Walking a nanobody across the face of a Gre-family elongation factor

The target was a GreA/GreB family elongation factor from a Clostridiales bacterium, and the chain used may be only one domain of it. Proteins of this family help stalled RNA polymerase resume transcription. The binder was a nanobody, a single antibody domain that reaches its target mainly through three loops, CDR1, CDR2 and CDR3. Every structure and every effect on binding described here was computed, none measured. Residues are numbered sequentially along each chain, so the nanobody numbers do not follow an antibody scheme.

Target sequence: MQGNYDQQQIIDFLNEHLKKIESTKNHILKEFYDDRTEDRDNFQSIFYQYTSHIRSFMAADADITKNEQWPFVLIGSIVEVEDLDYNSIDKLKIVPPFYEDKTTELECASCLSPVGHALLLKKIGDKVAVKTPLGDCNFMIKSIDLPLN

Starting nanobody sequence: QVQLVESGGGSVQAGGSLRLSCAASGTTLRLKLVGWFRQAPGKEREGVAALLVNGGNTYYADSVKGRFTVSLDNAKNTVYLQMNSLKPEDTALYYCAAQSLYSEGAYTLDDFQYWGQGTQVTVSA

Modelled complex:
């Protein structure tokens, strides 16, 4: 739910979000990716692309409150997705990898999981196809509730 | 809290049939990769069947293919394992397990977070 936020409030939120993401990235690198690995490089690449997208979005010379690409899925978002193969609607919280939070009843989707990664930075109405070793899964984003603390 | 409860085990003669049930609370099984596993005395636990409801995808171990069928009753939040043409080597403790589709290791057949207590199947010659 995007409430009555003006452009400056959204920019301030995104700047603060980027600071939190950088801190989270550094913590994860220290705790879970101590050695150089392909997994570590993939993690860094995903976070770099994520933050670069947000910075580019903020640098665009356009009113965010009227931008058709906003809102988009952020780490920390609560997203309603329609399962297009089963015709059901479910809520997911998009979370950093290795996330442990006992306080929510929502399904948490790691931003590194196939589904979580595919949803990241997508907008309402986007159709998202996820290829898995067991077959394809198809979703549509129905709503995005941003982590506007 | 996620709870998986198996039922439907029992004793049957070779050639017979049984239907196992896995009822869930605290989660919706259509949103999971659901697996059936078994462990015979003195052996390692092995995967038997799996169901990914999204896309209608199923997996069966070679030893049970053609004899076992996995299915979901979404209204009852219950997954079934229909076991036909049972053989003495099918004797085992059968477990239902579920995997989040949203973890880093999602969609692998060996990374299940939720397990039931198991139900015994005994097939006599």
């Amino acid at each position: 739910m995007q409430g009555n936020y003006d452009q400056q409030q959204i920019i301030d939120f995104l700047n603060e979000h980027l600071k939190k993401i950088e801190s989270t990235k550094n913590h994860i690198l220290k705790e879970f990716y101590d050695d150089r690995t392909e997994d570590r490089d993939n993690f860094q690449s995903i976070f770099y692309q994520y933050t670069s997208h947000i910075r580019s979005f903020m640098a665009a010379d356009a009113d965010i409150t009227k931008n058709e690409q906003w809102p988009f899925v952020l780490i920390g978002s609560i997203v309603e997705v329609e399962d297009l193969d089963y015709n059901s609607i479910d809520k997911l919280k998009i979370v950093p990898p290795f996330y442990e939070d006992k306080t929510t009843e929502l399904e948490c989707a790691s931003c590194l999981s196939p589904v979580g990664h595919a949803l990241l930075l997508k907008k309402i109405g986007d159709k998202v196809a996820v290829k898995t070793p067991l077959g394809d899964c198809n979703f549509m984003i129905k709503s995005i509730d941003l982590p506007l603390n | 809290q996620v709870q998986l409860v198996e039922s439907g085990g029992g004793s049957v003669q070779a050639g017979g049939s049984l239907r196992l049930s896995c009822a869930a609370s605290g989660t919706t099984l259509r949103l999971k990769l659901v697996g059936w596993f078994r462990q015979a005395p003195g052996k390692e636990r092995e995967g038997v069947a799996a169901l990914l409801v999204n896309g209608g995808n199923t997996y069966y171990a070679d030893s049970v293919k053609g004899r076992f069928t996995v299915s979901l009753d979404n209204a009852k939040n219950t997954v079934y394992l229909q076991m036909n043409s049972l053989k003495p080597e099918d004797t085992a403790l059968y477990y239902c397990a579920a995997q989040s589709l949203y973890s880093e290791g999602a969609y692998t057949l060996d990374d299940f977070q939720y397990w039931g207590q198991g139900t015994q199947v005994t097939v006599s010659a």

The site on the target combined two kinds of surface. One was acidic, with Asp83, Asp85 and Asp90 close to Tyr86. The other was mostly nonpolar, built from Leu92, Ala109, Pro114, Val115, Pro133 and Leu134. In the starting model, the nanobody's Arg30 in CDR1 formed a salt bridge with target Asp90, while Leu33 and Leu52 lay against target Leu134. The side chain of Asn57 in CDR2 hydrogen-bonded to the backbone of Leu134. In CDR3, Tyr102 sat among target Leu92, Glu107, Ala109 and Val115, and Glu104 hydrogen-bonded to Ser110 and to the backbone of Phe98.

The first design carried Y102F + S103D, both in CDR3. Tyr102 had the nonpolar contacts just described, plus backbone hydrogen bonds to target Ser110 and Ser113. Ser103 only grazed Ser113 and Pro114. What the pair did to binding, relative to the parent, was predicted to be an improvement, and this design became the new parent. Phe102 kept all the side-chain contacts of Tyr102, and Asp103 touched the target as lightly as Ser103 had. Neighboring Leu101 gained backbone hydrogen bonds to Ser113 and Val115. Phe suits a largely nonpolar pocket, which may have helped, but the two substitutions were not separated.

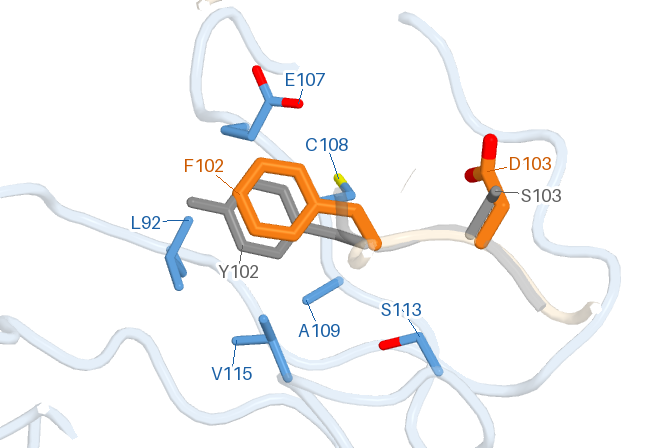
Close-up of Y102F and S103D, with target residues Leu92, Glu107, Cys108, Ala109, Ser113 and Val115; the old side chain is gray, the new one orange and the target's residues blue. These views use one predicted model apiece and draw its polar contacts as dashes; the discussion ignores those that don't recur across predictions.

The next design combined L31D + L51V + Y107W. In the parent, Leu31 in CDR1 had no lasting contact, Leu51 in CDR2 made slight contact with target Leu134, and Tyr107 in CDR3 rested on Pro114. The variant was expected to bind the target far less tightly than the parent, which was therefore retained. The model gave no reliable placement for the variant, so new contacts cannot be described. Asp31 added a negative charge near an acidic surface, a possible handicap, but any of the three changes could have been responsible.

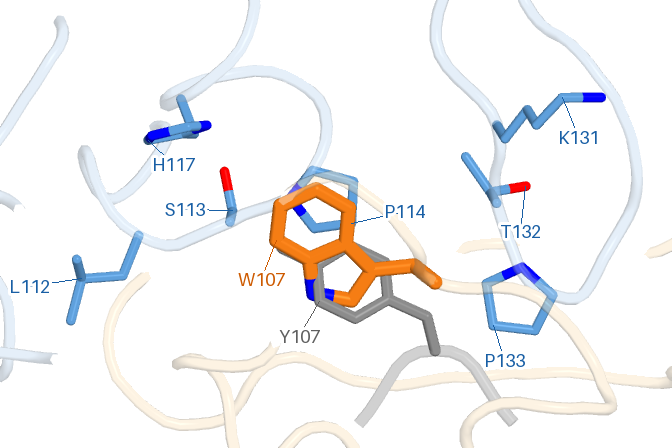
Close-up of Y107W, with target residues Leu112, Ser113, Pro114, His117, Lys131, Thr132 and Pro133.

L101A + Y107Q came next, both in CDR3. Leu101 reached target Pro114, Val115, Thr132 and Cys137 with its side chain, and its backbone hydrogen-bonded to Ser113 and Val115. Tyr107 again rested on Pro114. The likely effect, by prediction, was that binding got much weaker, and the parent stayed in place. No dependable pose emerged. Ala is much smaller than Leu and would cover less nonpolar surface, a plausible part of the loss, though Y107Q also removed an aromatic ring.

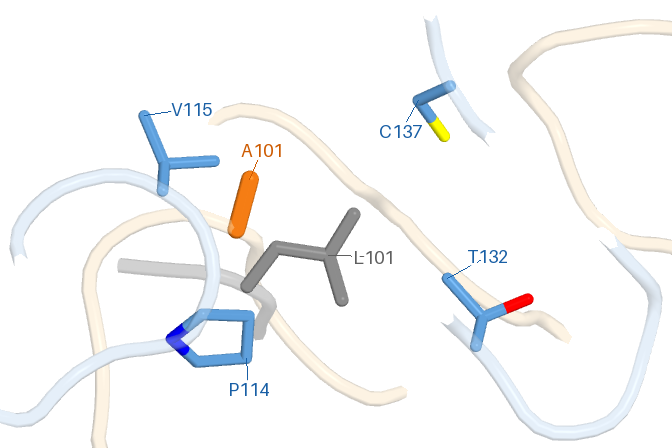
Close-up of L101A, the variant laid onto the earlier design's pose, with target residues Pro114, Val115, Thr132 and Cys137.

L101F then tested the same position alone, replacing the Leu that touched Pro114, Val115, Thr132 and Cys137. L101F against this target: unfavorable, by a plain margin, according to the prediction. The parent was kept. Phe101 retained both backbone hydrogen bonds and its contacts with Val115 and Thr132, but lost those with Pro114 and Cys137. Elsewhere, the nanobody's Lys32 gained a salt bridge with target Glu107, while Glu104 lost its packing against Ser110. The larger ring probably fitted this spot less well than Leu.

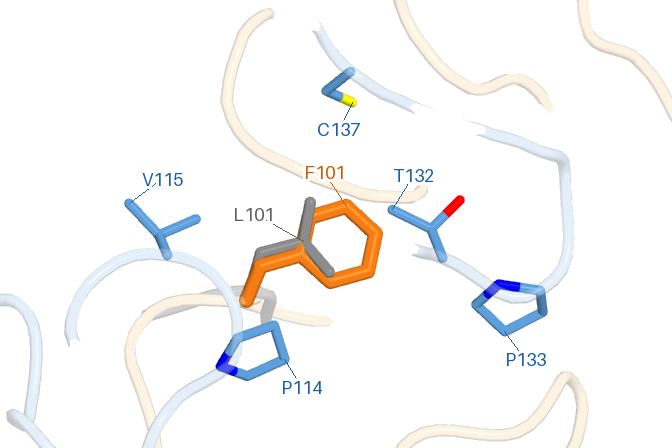
Close-up of L101F, with target residues Pro114, Val115, Thr132, Pro133 and Cys137.

Another design paired N57Y + L101Y. The Asn57 side chain hydrogen-bonded to the backbone of target Leu134 and also lay against that residue; Leu101 had the same contacts as before. It seemed, from the prediction, that the pair was strongly unfavorable to binding when placed in the parent, which was not replaced. The interface could not be modelled with confidence. Both new side chains are larger than the ones they replaced, so crowding is a reasonable suspicion, but the result does not show which one mattered more.

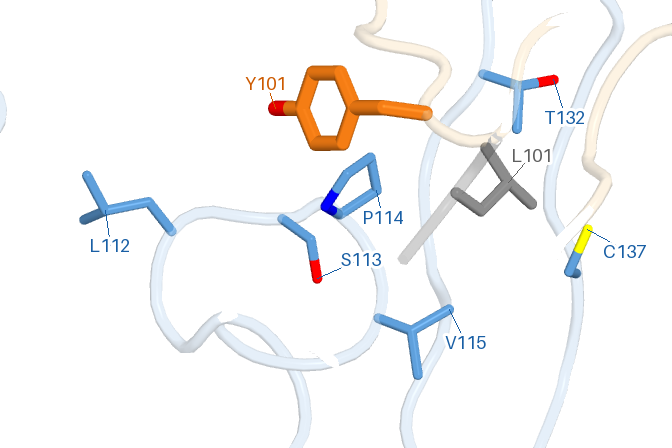
Close-up of L101Y, the variant laid onto the earlier design's pose, with target residues Leu112, Ser113, Pro114, Val115, Thr132 and Cys137.

V53I + N54S + F102Y followed. Val53 in CDR2 made a backbone hydrogen bond to target Tyr86, Asn54 touched Cys137, and Phe102 occupied the pocket lined by Leu92, Glu107, Ala109 and Val115. What this trio did to binding, relative to the parent, was predicted to be essentially nothing, so the parent was unchanged. Ile53 now lay against Tyr86, Ser54 hydrogen-bonded to Asp83, and Tyr102 hydrogen-bonded to Asp90 while losing contact with Glu107. Contacts gained and lost may have roughly balanced, and the net result says little about any one substitution.

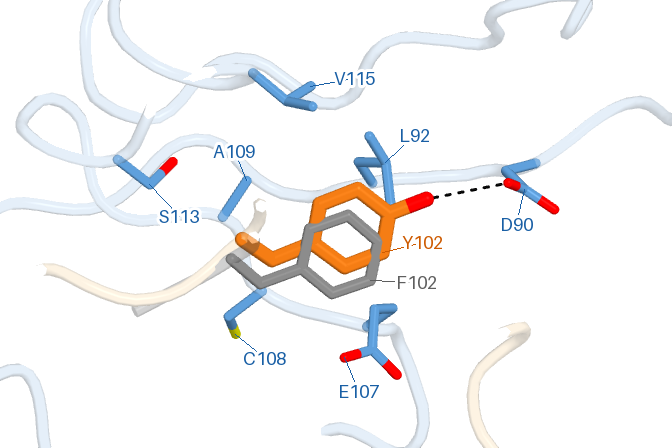
Close-up of F102Y, with target residues Asp90, Leu92, Glu107, Cys108, Ala109, Ser113 and Val115.

The next design brought L31Y + L33V in CDR1 together with A106L in CDR3. Leu31 and Ala106 had no lasting contact with the target, whereas Leu33 lay against Pro133 and Leu134. This variant was expected to bind the target more tightly than its parent, and it took over as the new parent. Tyr31 hydrogen-bonded to Asp90 and touched Phe139, and Leu106 reached Pro114. Val33 kept only slight contact with Leu134, but Ala50 and Tyr59 in CDR2 now touched that residue. The new polar and nonpolar contacts plausibly outweighed what Leu33 gave up, although the three changes were made together.

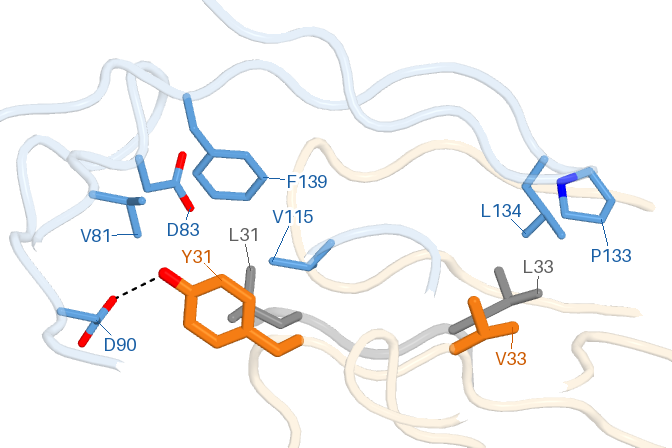
Close-up of L31Y and L33V, with target residues Val81, Asp83, Asp90, Val115, Pro133, Leu134 and Phe139.

Y59S + F102Y + Y107E was built on that new parent. Tyr59 rested on target Leu134, Phe102 filled its usual pocket, and Tyr107 made light contact with Pro114 and Pro133. The likely effect was computed to be weaker binding, and the parent remained. Ser59 made only marginal contact with Leu134, while Tyr102 kept every contact of Phe102. Glu107 came close to target Asp39, and two negative charges near each other would be expected to repel. That may have contributed, alongside the smaller residue at 59.

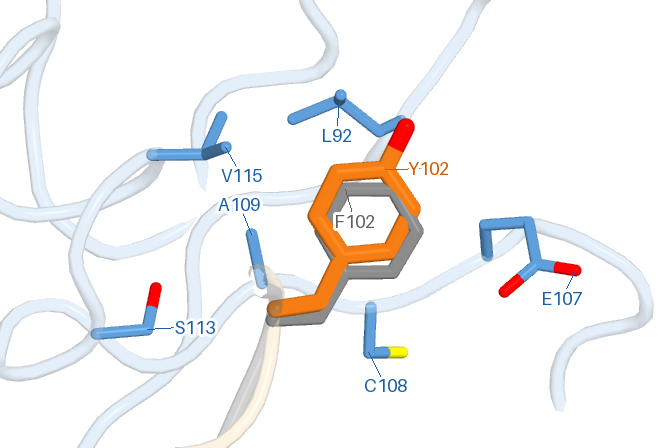
Close-up of F102Y, with target residues Leu92, Glu107, Cys108, Ala109, Ser113 and Val115.

N54E + L101D placed an acid in each of two loops. Asn54 hydrogen-bonded to target Asp83; Leu101 lay against Pro114 and Val115 and held its backbone hydrogen bonds. N54E + L101D against this target: highly unfavorable, as predicted, and the parent was not displaced. The variant could not be placed reliably. Negative charge is a poor match for both Asp83 and a nonpolar contact region, so either substitution could have done harm.

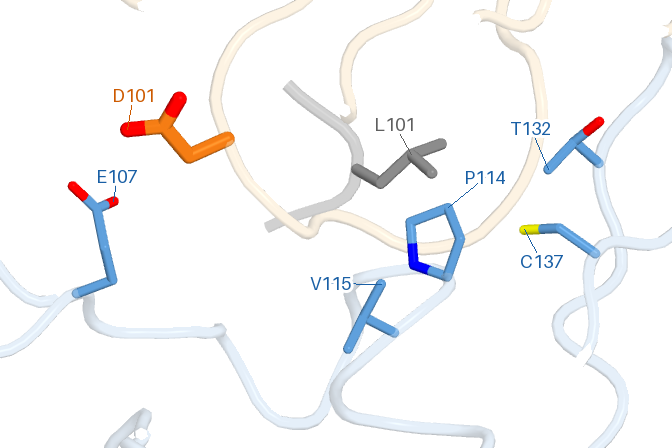
Close-up of L101D, the variant laid onto the earlier design's pose, with target residues Glu107, Pro114, Val115, Thr132 and Cys137.

V53T was tried alone. In this parent, Val53 only brushed target Tyr86. It seemed from the modelling that the substitution was inconsequential for binding, and the parent was retained. The backbone of Thr53 hydrogen-bonded to Tyr86, yet this brought no predicted gain. Val and Thr are similar in size, which may be why the swap was tolerated.

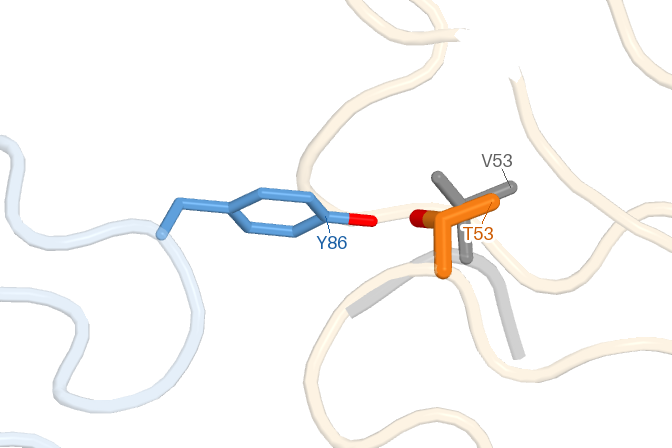
Close-up of V53T, with target residue Tyr86.

R30I + V53P + F102I changed all three CDRs. Arg30 formed a salt bridge with target Asp90 and a hydrogen bond to Ser88, Val53 skimmed Tyr86, and Phe102 held its pocket. What the trio did to binding, relative to the parent, was predicted to be a large reduction, so the parent stood. No trustworthy interface was obtained. Ile cannot supply the positive charge that Arg30 offered to Asp90, a likely cost, but the other two changes may have added to it.

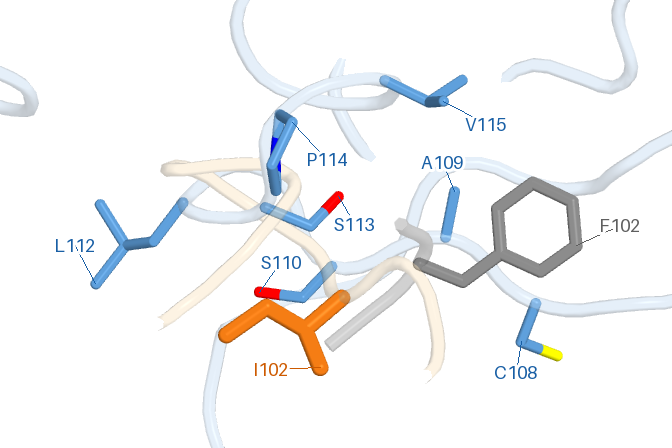
Close-up of F102I, the variant laid onto the earlier design's pose, with target residues Cys108, Ala109, Ser110, Leu112, Ser113, Pro114 and Val115.

Y31I + L106F + Y107W revisited CDR1 and CDR3. Tyr31 hydrogen-bonded to target Asp90 and touched Phe139, Leu106 lay against Pro114, and Tyr107 lightly met Pro114 and Pro133. The variant was expected to bind the target much less tightly than the parent, which was kept. Its pose was too uncertain to read contacts from. Ile31 could not make the side-chain hydrogen bond to Asp90, one possible reason among three simultaneous changes.

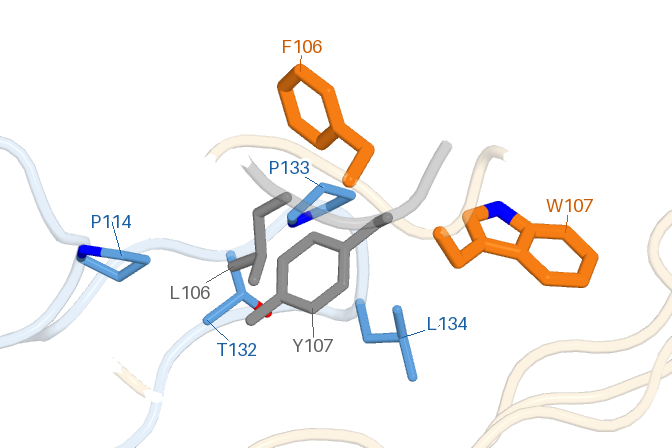
Close-up of Y107W and L106F, the variant laid onto the earlier design's pose, with target residues Pro114, Thr132, Pro133 and Leu134.

G55S was a single substitution in CDR2, where Gly55 came only marginally near target Asp85 and Tyr86. The likely effect was that binding got stronger, by prediction, and this design became the new parent. Ser55 touched Asp85 and Asp136 just as faintly. These contacts do not explain the gain.

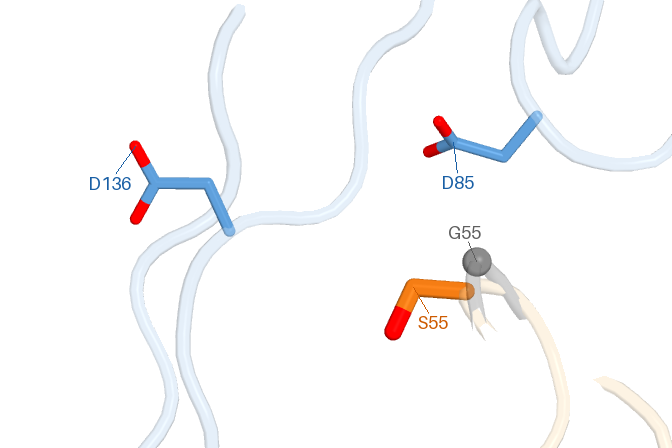
Close-up of G55S, with target residues Asp85 and Asp136.

R30K + K32Y + N54V was tested on this updated parent. Arg30 formed salt bridges with target Asp83 and Asp90, hydrogen-bonded to Ser88 and lay against Tyr86. Lys32 had no lasting contact, and Asn54 hydrogen-bonded to Asp83 and touched Cys137. R30K + K32Y + N54V against this target: no effect, in the prediction, and the parent was left as it was. Lys30 kept both salt bridges and the bond to Ser88, Tyr32 still made no lasting contact, and Val54 kept only Cys137. Preserving the positive charge at 30 probably helped the variant hold its level.

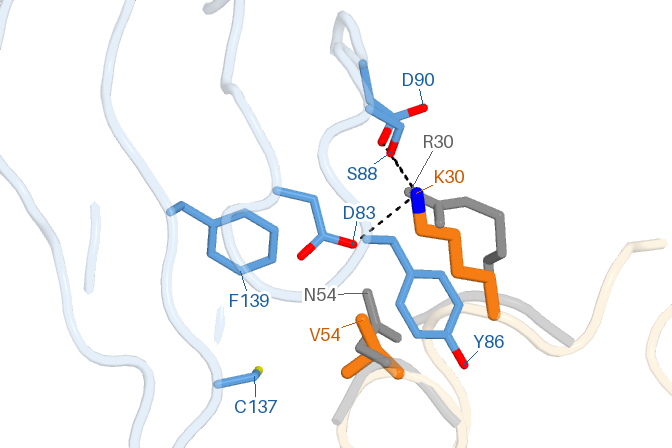
Close-up of R30K and N54V, with target residues Asp83, Tyr86, Ser88, Asp90, Cys137 and Phe139.

Y31D + Y107M replaced two aromatic residues. Tyr31 hydrogen-bonded to target Asp90 and touched Phe139; Tyr107 lay against Pro114 and Pro133. It seemed, by prediction, that the pair was severely unfavorable to binding, and the parent was retained. The variant had no dependable pose. Asp31 would have put a negative charge near Asp90, where repulsion is likely, though the loss of Tyr107 could also have counted.

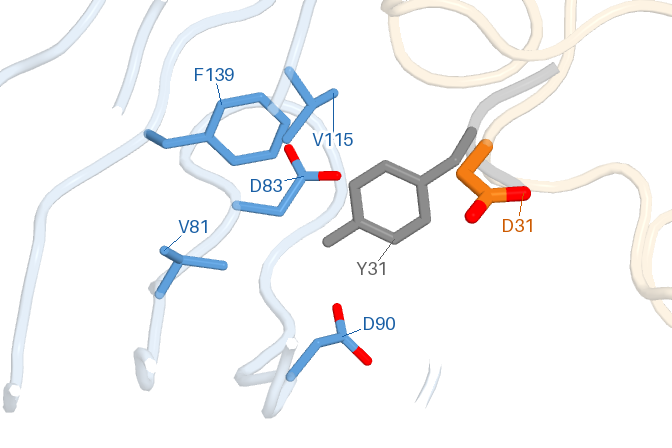
Close-up of Y31D, the variant laid onto the earlier design's pose, with target residues Val81, Asp83, Asp90, Val115 and Phe139.

The best design overall was therefore the G55S design, which also carried L31Y, L33V, Y102F, S103D and A106L. It was predicted to bind far better than the starting nanobody, with moderate confidence in its modelled interface.

Final nanobody sequence: QVQLVESGGGSVQAGGSLRLSCAASGTTLRYKVVGWFRQAPGKEREGVAALLVNSGNTYYADSVKGRFTVSLDNAKNTVYLQMNSLKPEDTALYYCAAQSLFDEGLYTLDDFQYWGQGTQVTVSA

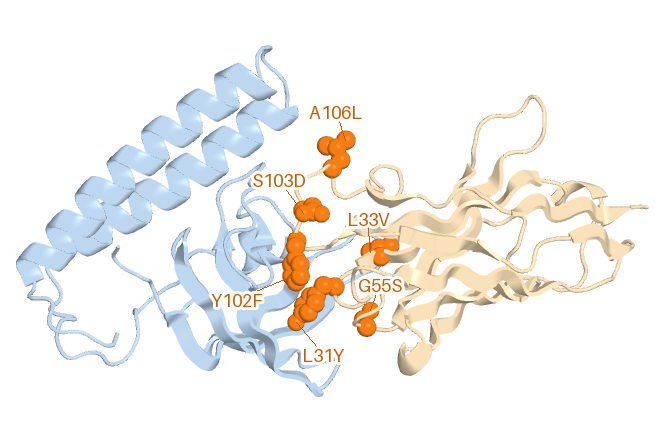
The whole final complex, with the target in pale blue, the binder in pale orange and the side chains that differ from the start as orange spheres.

Taken together, the predictions favored a binder that met the target's acidic patch with positive or neutral polar groups and its nonpolar patch with well-fitted nonpolar ones. At position 30, a positive side chain suited target Asp83 and Asp90: Lys was tolerated in a combination, while Ile appeared in one that failed badly. At 31, Tyr could serve both Asp90 and Phe139; Asp and Ile there belonged only to losing combinations.

Position 101 was the clearest case for Leu. Phe alone was worse, and Ala, Tyr and Asp each appeared in much weaker pairs. At 102, Phe and Tyr both filled the pocket around Leu92, Ala109 and Val115, with no clear winner between them; Ile was never tested apart from other changes. Tyr107 is best kept, since Trp, Gln, Glu and Met all came with losses, though never alone.

In CDR2, Asn57 is worth keeping for its bond to the backbone of Leu134, and Tyr59 for its contact with the same residue, but the evidence for both came from combinations. Position 53 was forgiving of Thr and, in a combination, Ile. Position 54 accepted Ser or Val in combinations, whereas Glu came with a large loss. Ser55 was favored on its own, for reasons the contacts leave open. Above all, the predictions advise against adding negative charge beside the target's aspartates, or exchanging Leu101 for a side chain of a different size or polarity.